# Minibinder variants against a DUF2716 domain-containing protein

The target was a DUF2716 domain-containing protein from Actinomycetes.

Target sequence: MATRAYQELRGEATRVWDAFYAMFDFRPSMHRFPAIVEPTPSVTWSLTHLDDDPTEAGLDRLTQVVRDGFASLVGEGSLLCLDWQHPCYRVWPSLVGPENLDPPGRPGWPLSPYPDGDYHIYLAEDLRFGCFGHPWESSLCVFGAELLDMVAADLHPVLRHVIRRDGRPVTA

Starting minibinder: MIDKRREYEKVMRIYLKAIRDAIHAGNNAAARVVLAELKRYVDYVDDNSSDADAREFVDYFDGFEEYVLDYLDQ

This is the structural model for those sequences.
């Protein structure tokens, strides 16, 4: 019997997006940032220095750190992986592995935590912690004390450039 | 075998950066040129690949293009 590491939300996605829009006041924009009311606590890093690295080592490292942090917090539970205007997924990190993909050869995770043209969001089932990838700012906001405690120290050497804390710009 | 989805994602990030930089500089004409260049690449993929990764990429681009053009055409 195949065990799936993730499932598409389908009809449930509408309810999840309604909750996300309401709770975070999500307002997509190509020019105005941030696109959400960033919670407290939160840290938003710029991703712009990773844009030109052909090795993608920084993107791979931030992905590993975020995914490992979520896996630790949810255990055998799940998280929501949202891709704005595209299929969204529920993911069980404890099931990610070659034996749990159906069909074989599918990626272990359905989308990255960083943006690639649309907003990418990893979100706790109760919405209390997560990360928000903004494609037009080129930024990653990590929010919620539990997730920040798990990942911030490892993310900072990779990402370096904090642009906001608790939704407030970092001043020089 | 090369991971086709990772290749498509990399192309998207390169073109997204160029389009984003043009828009933020107020150069919507340059943004249109870059978007059209990306569309030619996507059309090539659509014409020459039939696998699931290519189909997903083409569908993804259609949504992206619509969103960008809605902004540029206002």

All structures here were computed, so every effect on binding is a prediction rather than a measurement.

## E9→Q / Y71→F

This variant was predicted to bind better than the starting design and became the incumbent. On binder helix 1, E9 had placed a negative charge near the target's D116, whereas neutral Q9 packed against it, plausibly relieving repulsion. On helix 3, F71 kept the tyrosine's contact with target M30 but lost that with H31. Neither mutation could be credited separately.

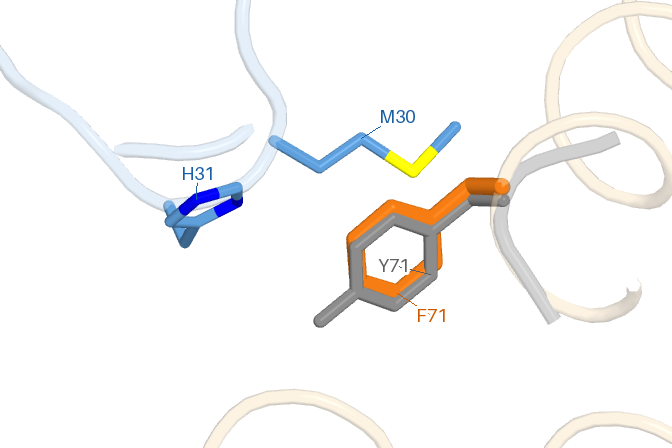
Y71→F near target M30 and H31, with the old side chain in gray, the new one in orange and target residues in blue. In every panel, a dashed line is a polar contact in that particular model; the text follows the consensus of the predictions, so the two can differ.

## I19→K / H24→F

The pair was predicted to be severely damaging, and no reliable complex emerged. In the incumbent, helix 1 residue I19 rested against target W136, while H24 hydrogen-bonded to the backbone of target M30 and W136. Lysine brought charge to a hydrophobic contact and phenylalanine could not make those bonds, so either might have been responsible.

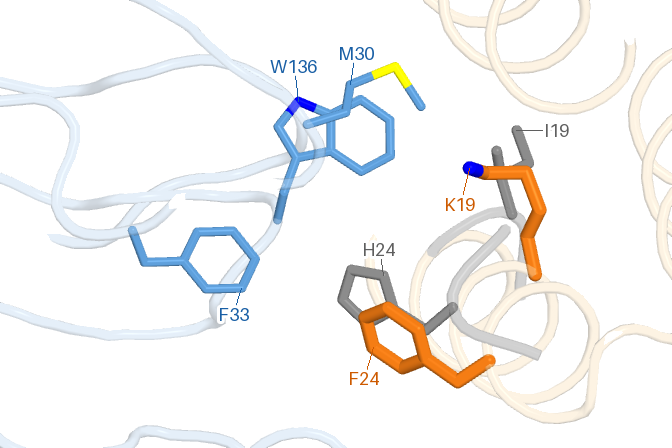
H24→F and I19→K with target M30, F33 and W136.

## D53→N

The model rated this variant level with the incumbent, which stayed. Removing the charge from helix 3 residue D53 cost a salt bridge to target R106, while binder R5 picked up contact with target P107. The bridge appeared dispensable.

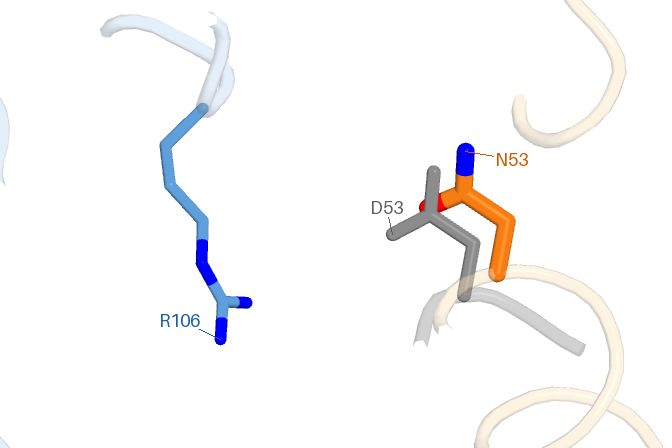
D53→N beside target R106.

## D53→A

Alanine was also predicted to be tolerated, without improving on the incumbent. Again the bridge to target R106 disappeared and binder R5 met target P107. Position 53 seemed to need neither charge nor polarity.

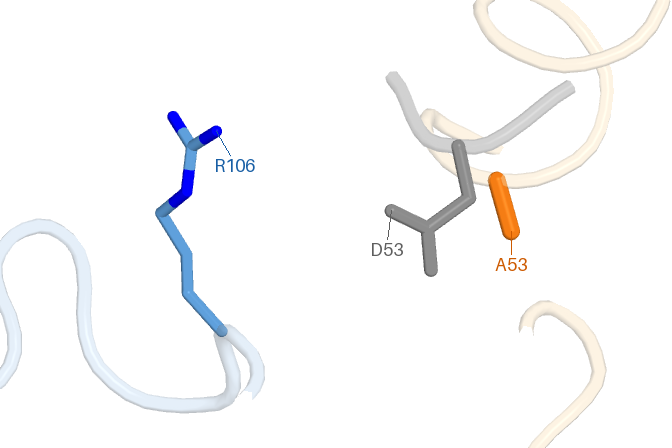
D53→A beside target R106.

## L38→F / D53→E / G63→A

Together these mutations scored above the incumbent and were carried forward. Position 38 on helix 2 had no persistent target contact before or after, E53 gave up the bridge to target R106, and A63 on helix 3 only grazed target Q85 and H86, as glycine had. Binder Y60 exchanged hydrogen bonds to the backbone of target G117 and D118 for bonds to D83 and H120. Alanine might have steadied the helix, but the contacts did not single out a cause.

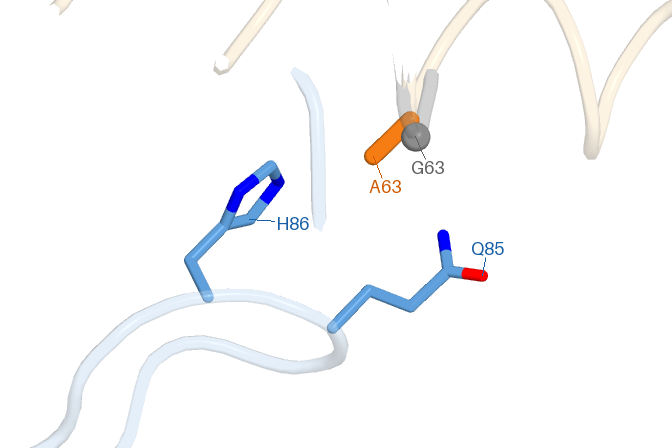
G63→A near target Q85 and H86.

## I19→A / H24→F / F71→V

By the model, this variant was far less likely to bind, and its placement on the target was uncertain. Alanine and valine shortened side chains that had reached target W136 and M30/H31, respectively. Phenylalanine at 24 again removed the capacity to hydrogen-bond to the target backbone. H24→F had now appeared in two heavy losses, though never alone.

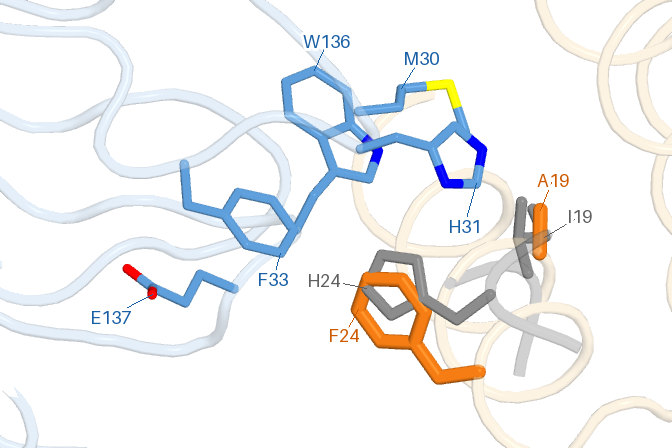
H24→F and I19→A with target M30, H31, F33, W136 and E137.

## A63→G / F71→Y

Restoring these starting residues was predicted to weaken binding, so A63 and F71 remained. G63 lost the faint contact with target Q85 and H86. Y71 still lay against target M30 and H31 and even added a hydrogen bond to H31. That bond did not make the pair favorable, perhaps because glycine loosened helix 3 or the hydroxyl was costly to desolvate.

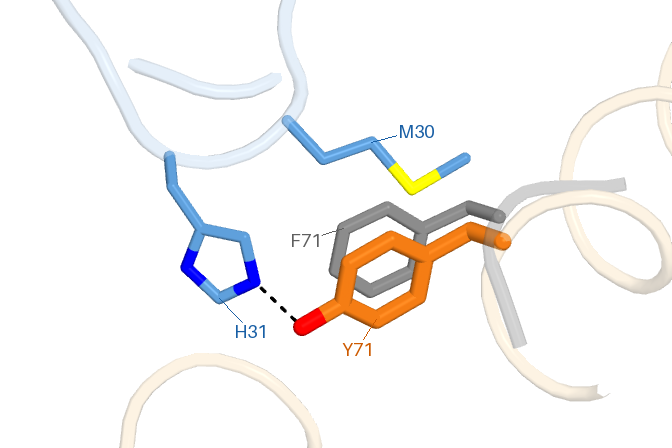
F71→Y against target M30 and H31.

## K17→R / R20→K

Although both helix 1 mutations preserved charge, the variant scored far below the incumbent. R17 formed a salt bridge with target D52, where lysine had packed on D51. K20 still touched target W136 but lost arginine's salt bridge to D51 and hydrogen bond to the P135 backbone. Binder H24 also lost its bond to the W136 backbone. Arginine's branched guanidinium can engage several partners at once, making position 20 the likelier source of the loss.

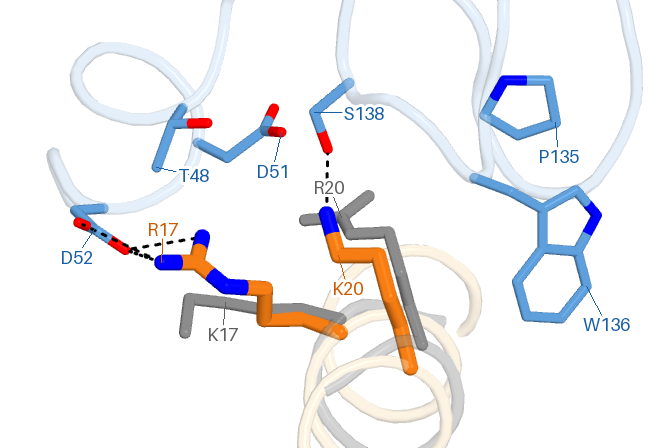
R20→K and K17→R with target T48, D51, D52, P135, W136 and S138.

## L16→W

Tryptophan at this helix 1 position was predicted to bind much more weakly. Leucine had fitted against target P135 and W136, and the larger ring also reached D116 and G117 and hydrogen-bonded to the P135 backbone. Its neighbors shifted, however. Binder I19 left target W136, and binder K10 and R20 lost their bonds to the backbone of target P54 and P135, respectively. Despite new polar contacts from binder R13 and R20, the ring was probably too bulky for this site.

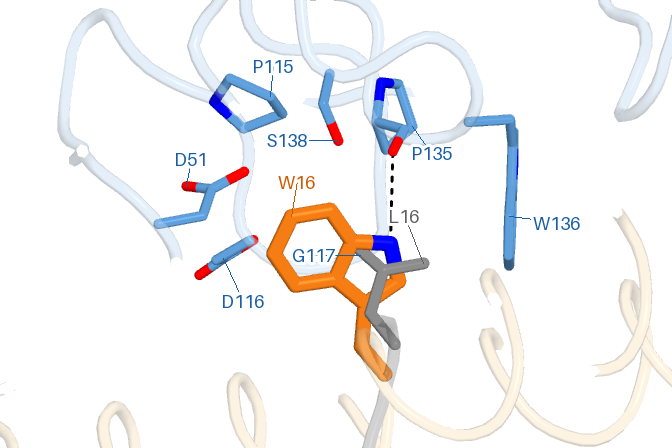
L16→W among target D51, P115, D116, G117, P135, W136 and S138.

## Y41→F

Predicted binding was essentially unchanged, and the incumbent was retained. Neither side chain at this helix 2 position made lasting contact with the target, so the hydroxyl had no evident interface role.

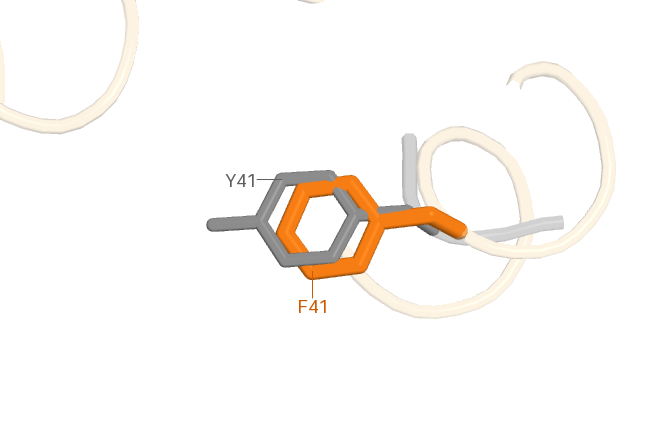
Y41→F, with no target residue close enough to be drawn.

## R13→L / R20→S

These helix 1 mutations were predicted to be highly damaging and left no credible bound arrangement. R13 had formed a salt bridge with target E56 while lying along L59, Y114 and D116. R20 had engaged target D51, P135 and W136. Shorter, uncharged side chains presumably could not replace either arginine's combination of reach and charge on this acidic surface.

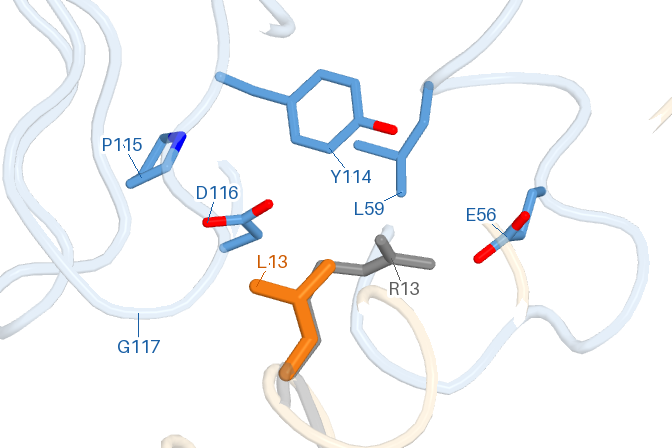
R13→L laid onto the earlier design's pose, with target E56, L59, Y114, P115, D116 and G117.

## R6→K / H24→Y / F64→L

The variant was predicted to bind worse than the incumbent and was dropped. On helix 1, K6 preserved arginine's salt bridges to target E56 and D60. Y24 lost histidine's bonds to the target backbone and its packing on F33. On helix 3, L64 retained target W136 but no longer reached G117. The lost contacts pointed toward positions 24 and 64 without separating their effects.

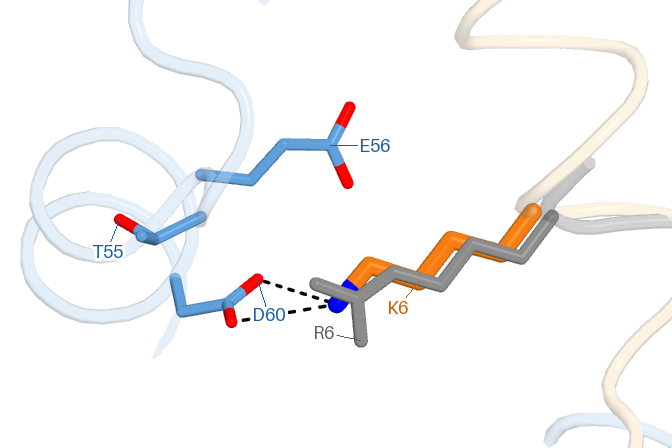
R6→K with target T55, E56 and D60.

## Y60→K

Lysine was predicted to be advantageous here, and this variant became the incumbent. On helix 3, tyrosine had hydrogen-bonded to target D83, D116 and H120. K60 instead formed salt bridges with D83, D116 and D118 and kept the packing on H86. A flexible cation apparently suited this aspartate cluster better than a neutral ring. Binder Q9 also gained hydrogen bonds to target S112 and Y114, although binder H24 lost its bond to the W136 backbone and binder V68 lost contact with M30.

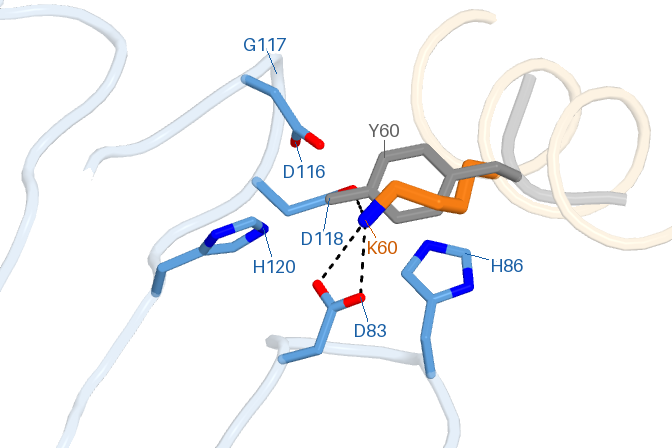
Y60→K among target D83, H86, D116, G117, D118 and H120.

## R13→E / D59→M / F71→V

This combination scored far below the incumbent, and the model could not dock it with confidence. Charge reversal at binder position 13 replaced the partner of target E56 with a likely source of repulsion. Valine reduced the side chain that had covered target M30 and H31, while helix 3 residue D59 had only brushed target H86. R13→E was the most obvious suspect, though it was not tested alone.

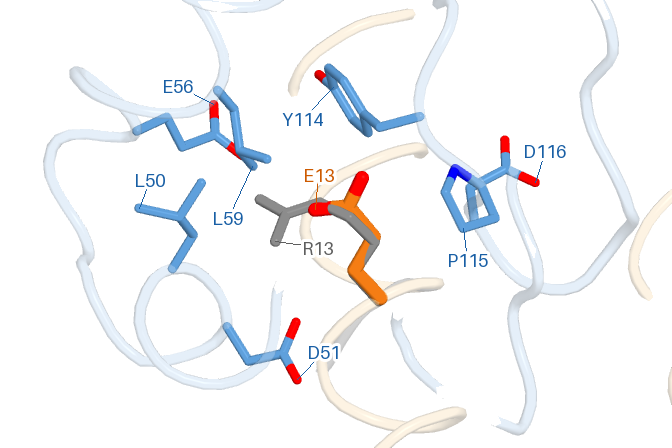
R13→E laid onto the earlier design's pose, with target L50, D51, E56, L59, Y114, P115 and D116.

## Q9→D

Aspartate made binding less likely, by the model, so Q9 stayed. Glutamine had hydrogen-bonded to target S112, Y114 and D116. The shorter D9 lost these bonds and returned a negative charge to the vicinity of D116. This single mutation supported the earlier inference that an acid was unfavorable at position 9.

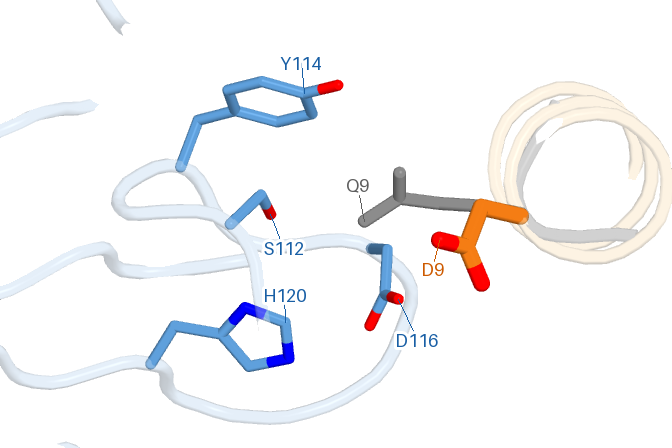
Q9→D near target S112, Y114, D116 and H120.

## Y67→E

Despite the change in chemistry, glutamate was predicted to be tolerated, with no gain to carry forward. Helix 3 residue Y67 had packed against target M30, W84 and W136 and hydrogen-bonded to the S29 backbone. E67 kept the M30 contact and formed a hydrogen bond to W136, which may have offset the lost aromatic packing.

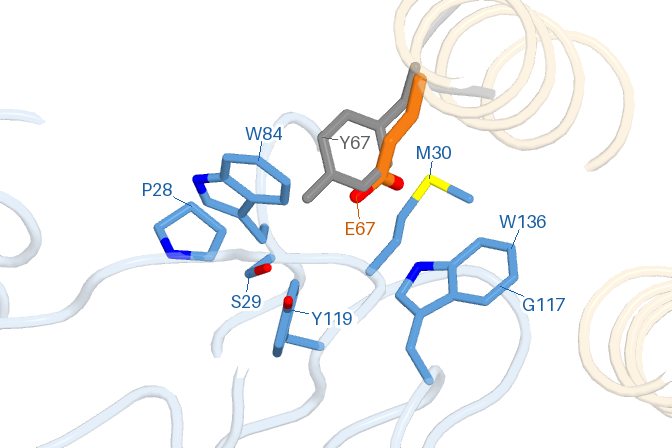
Y67→E with target P28, S29, M30, W84, G117, Y119 and W136.

## M12→I / A52→M

The pair scored about the same as the incumbent and was not adopted. On helix 1, I12 kept methionine's contact with target D116 but lost G117. On helix 3, M52 reached target R106, where alanine had made no stable contact, and binder D59 gained a hydrogen bond to target H86. These changes were either minor or mutually offsetting.

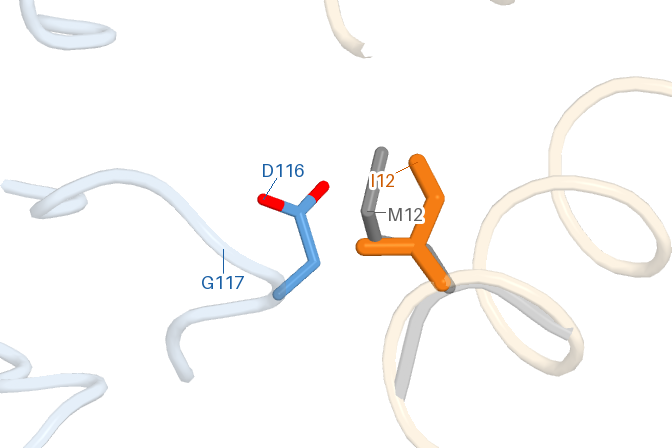
M12→I beside target D116 and G117.

## I2→T / K17→L / R20→E

The variant was predicted to bind far worse, and no trustworthy complex was obtained. Binder I2 had made no regular target contact. Leucine removed the charge with which K17 had paired with target D52, and glutamate put an acid where R20 had bridged to target D51. Lost attraction and added repulsion at this acidic patch were the probable causes.

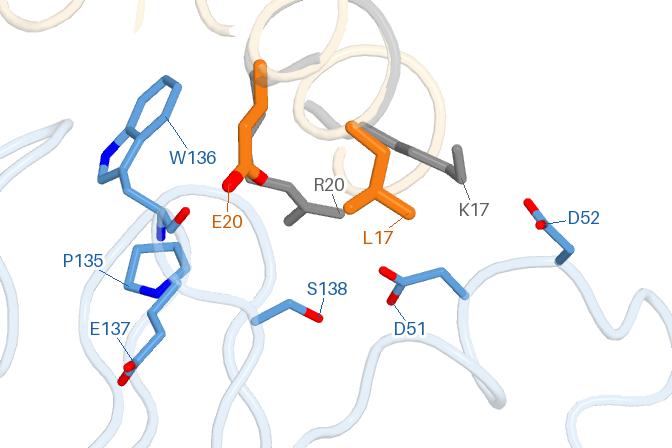
R20→E and K17→L laid onto the earlier design's pose, with target D51, D52, P135, W136, E137 and S138.

## The best design and the target's preferences

The best design was the incumbent established by Y60→K, carrying E9→Q / L38→F / D53→E / Y60→K / G63→A / Y71→F. It was predicted to bind far better than the starting design, with a confidently modeled interface.

Final minibinder: MIDKRREYQKVMRIYLKAIRDAIHAGNNAAARVVLAEFKRYVDYVDDNSSDAEAREFVDKFDAFEEYVLDFLDQ

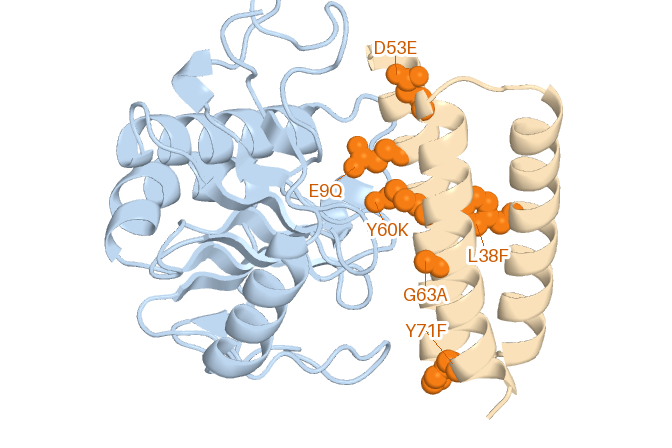
The final complex, with the target in pale blue, the binder in pale orange and side chains that differ from the start as orange spheres.

The predictions favored a binder that met the target's acidic patches with positive charge. On helix 1, R6 paired with target E56 and D60, R13 with E56, K17 with D52 and R20 with D51. Every variant that replaced R13 or R20 fared far worse, although each carried other mutations. Single mutations gave firmer support for lysine at binder position 60, facing target D83, D116 and D118, and for neutral glutamine over aspartate at position 9.

The favored designs also fitted hydrophobic side chains around target W136, using binder L16, I19, F64 and V68, while F71 covered target M30 and H31. Binder H24 supplied a hydrogen bond to the M30 backbone, and variants with phenylalanine or tyrosine there all scored lower. Positions 41, 53 and 67 accepted the substitutions tried.

The predictions argued against acids at binder positions 9, 13 and 20, against tryptophan at 16 and, less directly, against shrinking the side chains at 19, 64 and 71. They favored matching charge and size to each site over simply adding contacts.